The target is a DUF2188 domain-containing protein from Bacillaceae.

Target sequence: MSRMIVTVKRGKKWANILDGNYRSSSTHLTQQDAIEVAKNRAQQKGYEHVIYRKDGTIREVNKYLPLTIQK

Starting antibody Fv, with each chain numbered sequentially: VH: EVQLVQSGAEVKKPGESLKISCKGSGYSFTDYYIGWVRQMPGKGLEWMGVINLGDSETRYSPSFQGQVTISADKSISTAYLQWSSLKASDTAMYYCAREGDEDDESDGYGDTLVWGKGTTVTVSS VL: QSVLTQPPSASGTPGQRVTISCSGSSSNIGEISIYWYQQLPGTAPKLFIYRNDNRPSGVPDRFSGSKSGTSASLAISGLRSEDEADYYCAALDVATISRVFGTGTKVTVL

Co-folded model of the target and the binder:
Amino acid sequence: MSRMIVTVKRGKKWANILDGNYRSSSTHLTQQDAIEVAKNRAQQKGYEHVIYRKDGTIREVNKYLPLTIQK
Amino acid sequence: EVQLVQSGAEVKKPGESLKISCKGSGYSFTDYYIGWVRQMPGKGLEWMGVINLGDSETRYSPSFQGQVTISADKSISTAYLQWSSLKASDTAMYYCAREGDEDDESDGYGDTLVWGKGTTVTVSS
Amino acid sequence: QSVLTQPPSASGTPGQRVTISCSGSSSNIGEISIYWYQQLPGTAPKLFIYRNDNRPSGVPDRFSGSKSGTSASLAISGLRSEDEADYYCAALDVATISRVFGTGTKVTVL
């Protein structure tokens, strides 16, 4: 199963959005704070994490294995 | 059973106003979205916009911003699509669709998506 | 707003495999989740594929979705007469919270 969480600028803040949802799962003042939260969630669930720049281009794509696989 | 019941077919003249409705039934009120989709005769699907029934937050496609008004009455689980002055080019089928957000634990996105049967709008002299 | 381009038509005989492409005019389609809808004549669209390659309950497994870096595809294996319909891809633009539909493909079963 390939699920994705996206970090993107929305207005003056940065939002983390689970793929397919309209609502943000979380919002943050800085991209770095948004990335940290989304990364932790992506690592836990084995999501792909797509990070956008302010201009809407892709900055980074990270793929993770779920933590449960490591045990 | 979850259903979206759309208002009946409309035959109008250019310049008239119109408000069509999409009423949800058969489900408990939750945070859902109602989206509107236009399909002109013989043409493809066009997403028009979406409204959150809980807080009335709306988003429009750039192509439809300022062309229509999306609204809702959450007390009766009804969304509306409204024109202040119809044009012949508004002749189309209009669908509403209910959308829900997914959470981490659910792979039920396809089960939360429900479409109305559509409202035919004909605008002619 | 992005445009998702599909071939206007595709055809096959019963039992054949038909594929339908979906490409963005300027987007990173490989990093955007793609949805596929079937629309039978005179009916509302029905979701057949969500998040690139997932099928809702009740959609036959002969329908499959896939993506490469520049395009997405819907494949229909074992084509049947009831598959004759219009097919649309769609995407969510997460930056603007808007959806876009592809241009649509009419599948004809010969």
């Amino acid at each position: 199963m390939s699920r994705m969480i996206v970090t993107v600028k929305r207005g003056k803040k940065w939002a983390n959005i689970l793929d397919g949802n309209y609502r943000s799962s979380s919002t943050h003042l800085t991209q770095q704070d948004a990335i940290e939260v989304a990364k932790n969630r992506a690592q836990q669930k084995g999501y792909e994490h797509v990070i956008y720049r302010k201009d809407g281009t892709i900055r980074e794509v990270n793929k993770y294995l779920p933590l449960t696989i490591q045990k | 059973e979850v259903q979206l019941v759309q208002s009946g077919a409309e035959v109008k003249k250019p310049g008239e106003s119109l408000k069509i409705s999409c009423k949800g039934s058969g489900y408990s009120f939750t945070d859902y979205y109602i989206g509107w989709v236009r399909q002109m005769p013989g043409k493809g699907l066009e997403w028009m916009g979406v409204i959150n029934l809980g807080d009335s937050e709306t988003r429009y496609s750039p192509s439809f911003q300022g062309q229509v008004t999306i609204s809702a009455d959450k007390s009766i689980s009804t969304a509306y699509l409204q024109w202040s002055s119809l044009k012949a080019s508004d002749t189309a089928m209009y669908y509403c669709a209910r959308e829900g957000d997914e959470d981490d634990e659910s792979d039920g996105y396809g089960d939360t998506l429900v479409w109305g049967k559509g409202t035919t709008v004909t605008v002619s002299s | 707003q992005s445009v998702l381009t599909q071939p206007p038509s595709a055809s096959g005989t019963p039992g054949q495999r038909v594929t339908i492409s979906c490409s963005g005019s300027s987007s990173n389609i490989g990093e955007i989740s793609i949805y596929w809808y079937q629309q039978l004549p005179g009916t509302a669209p029905k979701l057949f594929i969500y998040r690139n390659d997932n099928r809702p309950s009740g959609v036959p497994d002969r329908f499959s979705g896939s993506k490469s870096g520049t395009s997405a595809s819907l494949a229909i294996s074992g084509l049947r007469s009831e598959d004759e319909a219009d097919y649309y891809c769609a995407a969510l633009d997460v930056a603007t919270i808007s959806r876009v539909f592809g241009t649509g493909t009419k599948v004809t079963v010969l």

Every structure here, and every gain, loss or lack of change, was estimated by computation rather than measured.

## Variant 1

With heavy Gly100His/Asp104Glu and light Glu31Tyr, predicted affinity rose, making this the running best. The starting design could not be placed reliably, so there were no old contacts to compare. Heavy Glu104 formed a salt bridge with target Arg41, while light Tyr31 lay against the target's hydrophobic Val50, Ile58 and Val61. Both pairings make chemical sense, though neither was tested alone. Heavy His100 made no consistent contact.

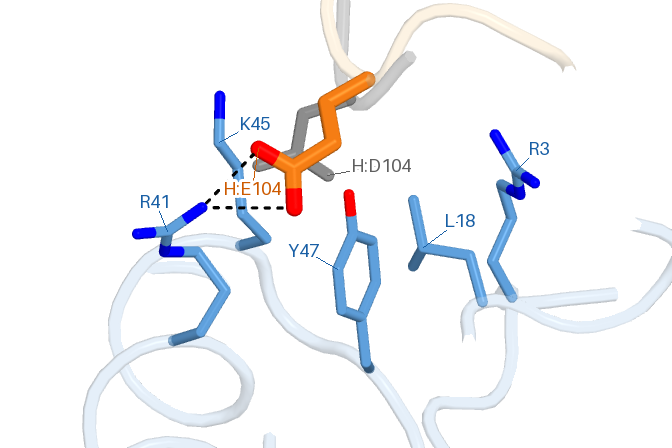
Heavy Asp104Glu near target Arg41, Lys45 and Tyr47, with the old side chain in gray, the new in orange and target residues in blue. The close-ups each come from a single predicted structure, whose polar contacts are dashed; the text counts only contacts that most of the models share.

## Variant 2

Heavy Ser28Thr/Asp103Pro with light Val94Ile was predicted to bind better and was carried forward. Light Val94 had touched target Tyr52; the larger isoleucine also reached Val6 and Val8, plausibly filling that hydrophobic surface better. Heavy Asp103 had only grazed target Arg3, whereas proline made a backbone hydrogen bond to it. Neighboring heavy Glu102 traded its Arg3 salt bridge for packing and a backbone hydrogen bond. Heavy position 28 stayed out of steady contact.

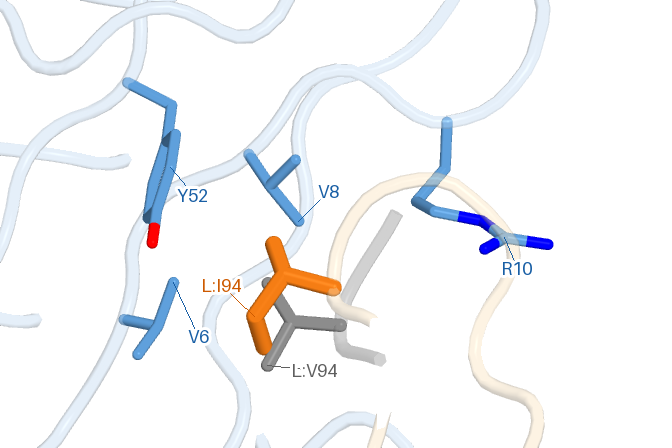
Light Val94Ile beside target Val6, Val8 and Tyr52.

## Variant 3

Light Tyr35Phe/Asp53Asn/Leu92Tyr gave a poorer predicted binder and was dropped. Light Leu92 had rested against target Gly20 and Tyr22, but tyrosine only brushed Asn21 and Tyr22, suggesting a worse fit for the ring. Light Phe35 lost the old tyrosine's faint contacts, and light Asn53 loosened the contact with target Met1. The salt bridge from heavy Glu105 to target Lys45 also disappeared.

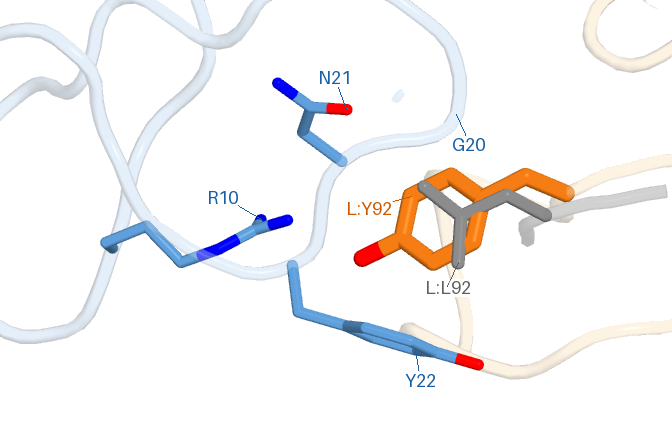
Light Leu92Tyr near target Gly20, Asn21 and Tyr22.

## Variant 4

Light Ser98Ile was predicted to be advantageous and became the running best. Serine had made no steady contact, and isoleucine just reached target Tyr22. Heavy Asp101 gained packing against that ring as heavy Trp47 lost it, and heavy Glu102 recovered its salt bridge to target Arg3. With so little direct contact, the benefit may have come from resettling the surrounding loops.

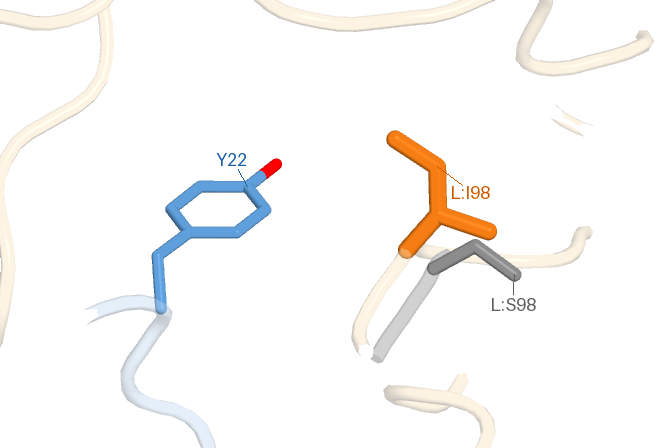
Light Ser98Ile next to target Tyr22.

## Variant 5

Heavy Asn52Ser/Glu105Asp with light Ile97Asp left predicted affinity about level, so the running best stayed. Light Ile97 had nestled against target Arg10, Ile17 and Tyr22; aspartate exchanged that packing for a salt bridge to Arg10, perhaps an even trade. Heavy Asp105 kept the salt bridge to target Lys45 despite its shorter reach. Neither residue at heavy position 52 engaged the target consistently.

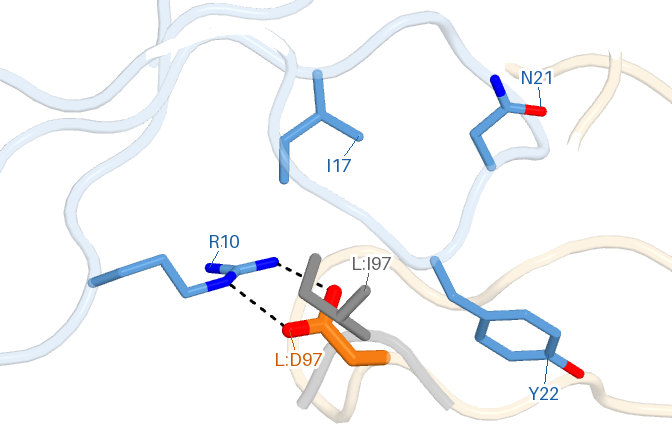
Light Ile97Asp with target Arg10, Ile17 and Tyr22.

## Variant 6

Predicted affinity fell with heavy Arg59Val and light Asn28Arg/Ile97Thr, which were not kept. Valine removed heavy Arg59's awkward proximity to the positive target Arg10, but also its hydrogen bond to the target Tyr22 backbone. Light Arg28 gave up asparagine's packing against target Ile58, and the smaller light Thr97 retained only Tyr22. Any of these losses could have mattered.

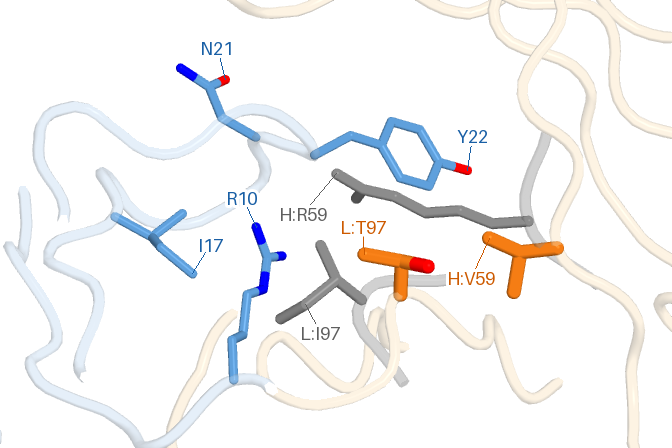
Light Ile97Thr and heavy Arg59Val around target Arg10, Ile17 and Tyr22.

## Variant 7

Light Gly30Glu/Ile32Leu/Ile97Asp was predicted to be tolerated, without displacing the running best. Light Asp97 again swapped packing for a salt bridge to target Arg10. Light Leu32 settled against target Val6, replacing isoleucine's glancing contacts with Met4, Asp19 and Tyr52, while light Glu30 lost glycine's faint touch on Met4. Elsewhere, the heavy chain gained contacts with target Arg23 and lost some with Arg3, changes that may have offset each other.

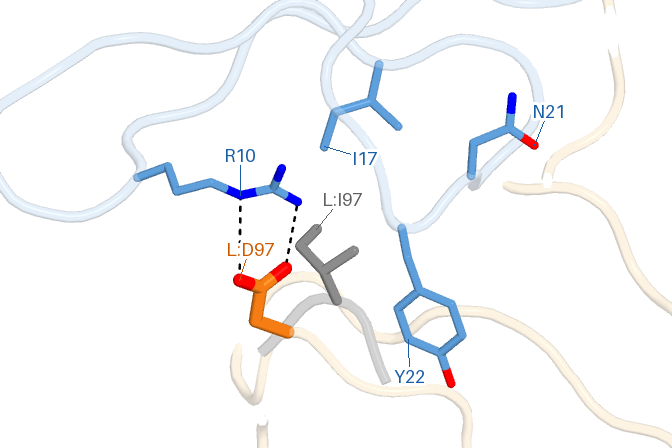
Light Ile97Asp facing target Arg10, with Ile17 and Tyr22 nearby.

## Variant 8

Heavy Asp101Glu with light Asn28Lys/Ile94Val was predicted to bind far worse and was discarded. The longer heavy Glu101 kept its hydrogen bonds to the backbone of target Tyr22 and Arg23, but its packing shifted from Tyr22 to Arg23. Light Val94 no longer reached target Val8. Light Lys28 exchanged target Ile58 for a hydrogen bond to the Gly56 backbone. Hydrogen bonds from heavy Arg59 and light Ser33 also vanished, so the damage may have been widely spread.

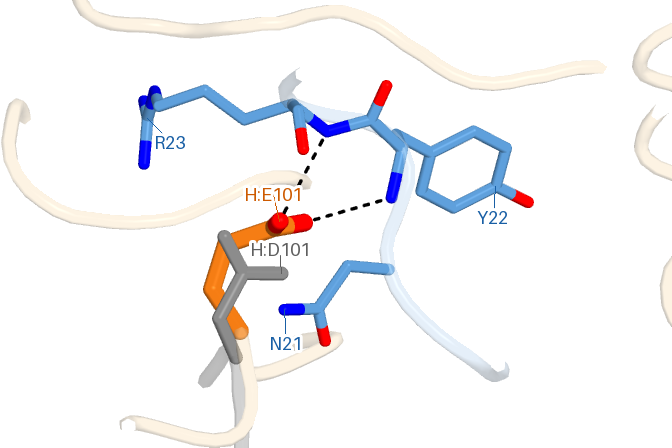
Heavy Asp101Glu against target Asn21, Tyr22 and Arg23.

## Variant 9

Heavy Tyr33Met with light Tyr31Trp/Ile98Tyr was much less likely to bind, by the model, and was set aside. Heavy Met33 still touched target Tyr22 and added Arg23. Light Trp31 kept target Ile58 and Val61 but lost Val50, and light Tyr98 lost isoleucine's slight contact with Tyr22. Heavy Arg59's hydrogen bond to the Tyr22 backbone also went. These modest changes do not fully explain so large a drop.

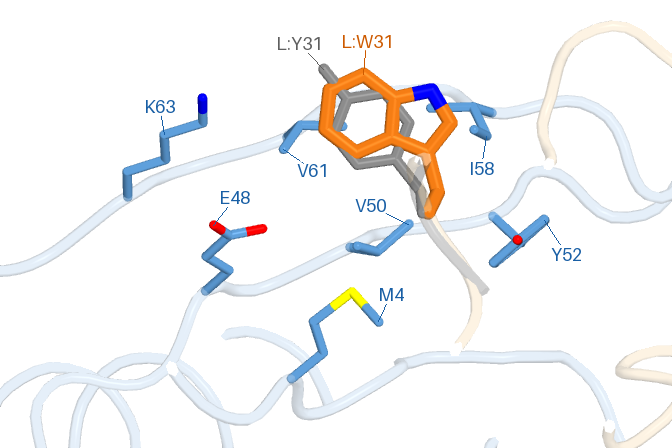
Light Tyr31Trp near target Val50, Ile58 and Val61.

## Variant 10

Heavy Glu102Arg with light Asn28Arg lowered predicted affinity, leaving the running best in place. Heavy Glu102 had held target Arg3 through a salt bridge, packing and a backbone hydrogen bond, and had also bonded to Asn21. Arginine merely skimmed Asn21, consistent with a positive side chain being unwelcome beside Arg3. Light Arg28 again replaced firm packing against target Ile58 with marginal contacts, so it may share the blame.

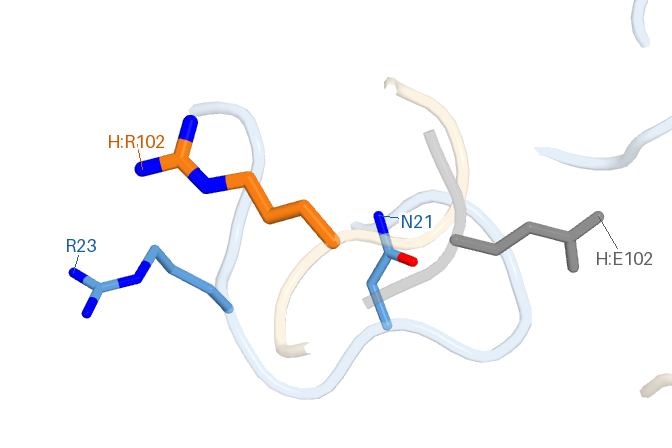
Heavy Glu102Arg near target Asn21 and Arg23, with the old binder superimposed on the new pose.

## Variant 11

Light Gly30Ser/Ile32Leu produced a better predicted binder, which took over as the running best. Light Leu32 now leaned on target Asp19, which isoleucine had only brushed. Light Ser30 lost glycine's faint contact with target Met4, but nearby light Ser27 gained hydrogen bonds with target Tyr52 and the Gly56 backbone. Leucine had also appeared in the neutral variant 7, so the gain may depend on how the two edits shaped this loop together.

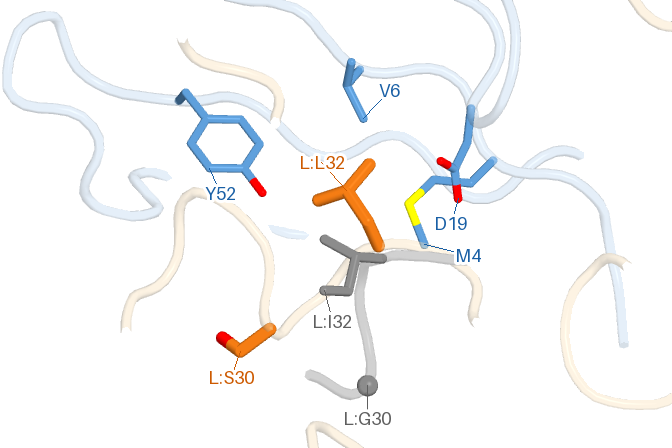
Light Ile32Leu and light Gly30Ser near target Met4, Asp19 and Tyr52.

## Variant 12

Predicted affinity fell sharply for heavy Arg59Phe with light Arg99Tyr, and neither was kept. Both rings lay against target Tyr22, and light Tyr99 preserved a hydrogen bond to the target Gly20 backbone. Yet both arginines' hydrogen bonds to Tyr22 were gone, along with those from heavy Glu99 and Asp101. Aromatic packing apparently could not replace this polar network.

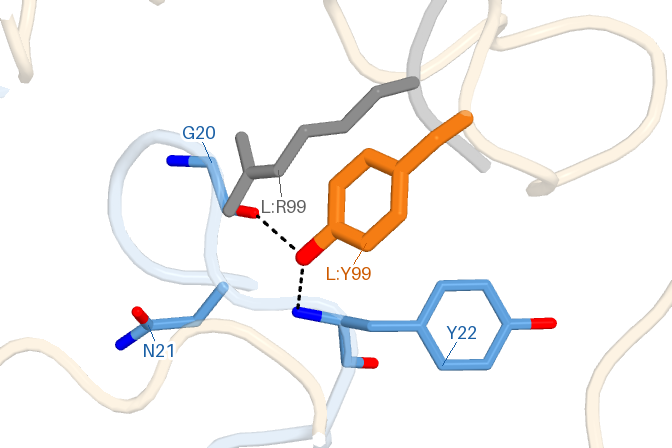
Light Arg99Tyr beside target Gly20, Asn21 and Tyr22.

## Variant 13

Light Arg51Glu was predicted to be severely damaging and was not carried forward. The edit turned a like-charge encounter with target Arg3 into a salt bridge, so the contacts do not explain the result. One possibility is that glutamate sat poorly near target Asp19 or the acidic heavy-chain loop.

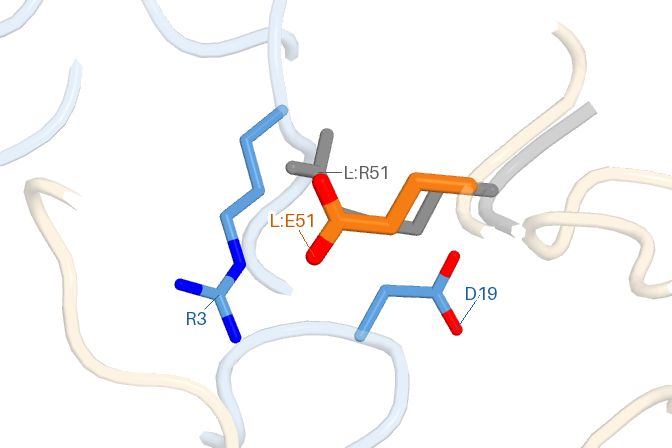
Light Arg51Glu with target Arg3 and Asp19.

## Variant 14

Heavy Asp101Asn was predicted to bind much worse, so the running best held. Asparagine kept the hydrogen bonds to the target's Tyr22 and Arg23 backbone but, like glutamate earlier, shifted its packing from Tyr22 to Arg23. Heavy Glu99 lost its hydrogen bond to target Tyr22, and heavy Glu102 lost its backbone bond to Arg3. This single edit suggests that aspartate's charge matters, while variant 8 hints that its short length does too.

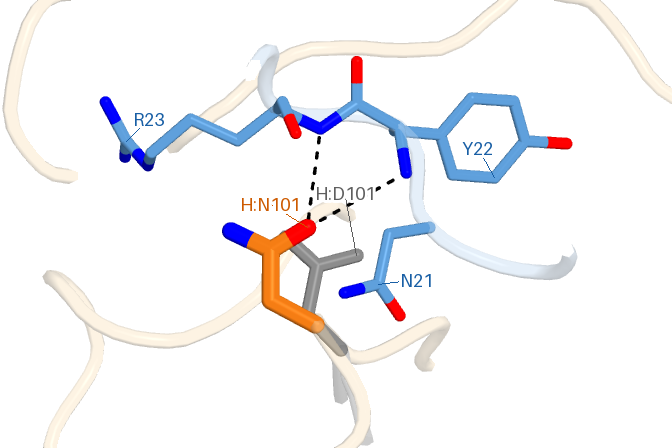
Heavy Asp101Asn against target Asn21, Tyr22 and Arg23.

## Variant 15

Heavy Pro103Gln with light Ser33Leu/Ile97Asn was a far poorer predicted binder and was dropped. Light Leu33 touched target Met4 and Asp19 but lost serine's hydrogen bonds to Asp19. Light Asn97 kept target Arg10 and let go of Tyr22. Heavy Gln103 retained the backbone bond to target Arg3, yet heavy Glu102 lost its own and heavy Glu105 lost its salt bridge to target Lys45, perhaps because proline had been bracing the loop.

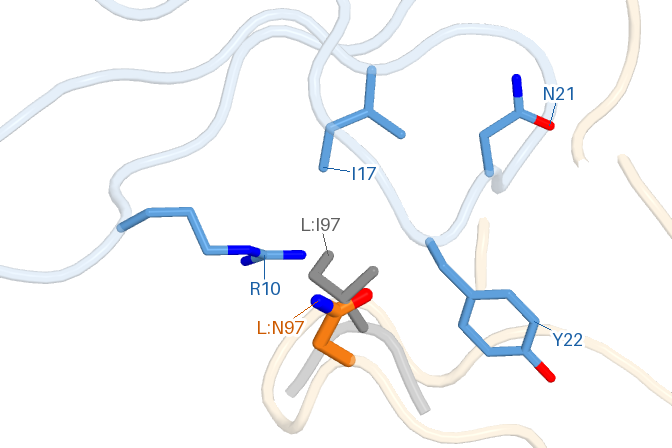
Light Ile97Asn near target Arg10 and Tyr22.

## The overall best

Variant 11 was the best design, predicted to bind far better than the start and with a confidently modelled interface. It carried heavy Ser28Thr/Gly100His/Asp103Pro/Asp104Glu and light Gly30Ser/Glu31Tyr/Ile32Leu/Val94Ile/Ser98Ile.

Final sequence: VH: EVQLVQSGAEVKKPGESLKISCKGSGYTFTDYYIGWVRQMPGKGLEWMGVINLGDSETRYSPSFQGQVTISADKSISTAYLQWSSLKASDTAMYYCAREHDEPEESDGYGDTLVWGKGTTVTVSS VL: QSVLTQPPSASGTPGQRVTISCSGSSSNISYLSIYWYQQLPGTAPKLFIYRNDNRPSGVPDRFSGSKSGTSASLAISGLRSEDEADYYCAALDIATIIRVFGTGTKVTVL

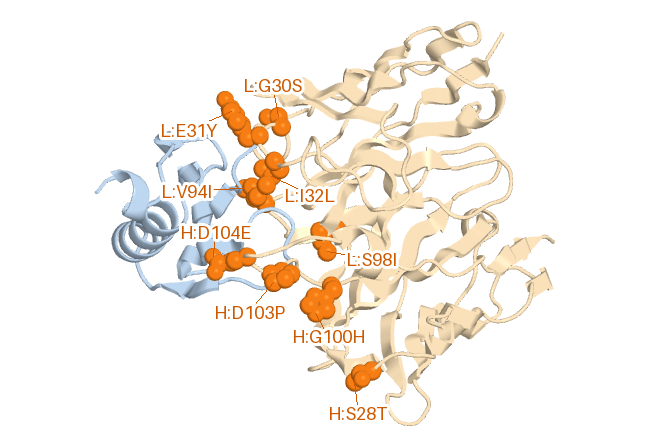
The final complex, with the target in pale blue, the binder in pale orange and side chains that differ from the start as orange spheres.

## What this target wants

The predictions favor a binder built around the target loop from Asp19 to Arg23, especially Tyr22. Heavy Asp101, Glu99 and Arg59 and light Arg99 supplied hydrogen bonds there, heavy Tyr33 and light Leu92 added packing, and light Ser33 bonded to target Asp19.

They also favor an acidic heavy-chain loop, with Glu102 and Pro103 at target Arg3, Glu104 at Arg41 and an acid at position 105 for Lys45. On the light chain, they favor Ile94 against target Val8 and Tyr52, Tyr31 against Ile58, the Ser30/Leu32 pair, and Ile98. Light position 97 appeared to accept isoleucine or aspartate beside target Arg10.

The clearest edits to avoid, each tested alone, are heavy Asp101Asn and light Arg51Glu. Combined edits also argue against reversing heavy Glu102's charge, placing long basic residues at light position 28, and trading hydrogen bonds around target Tyr22 or Asp19 for hydrophobic bulk.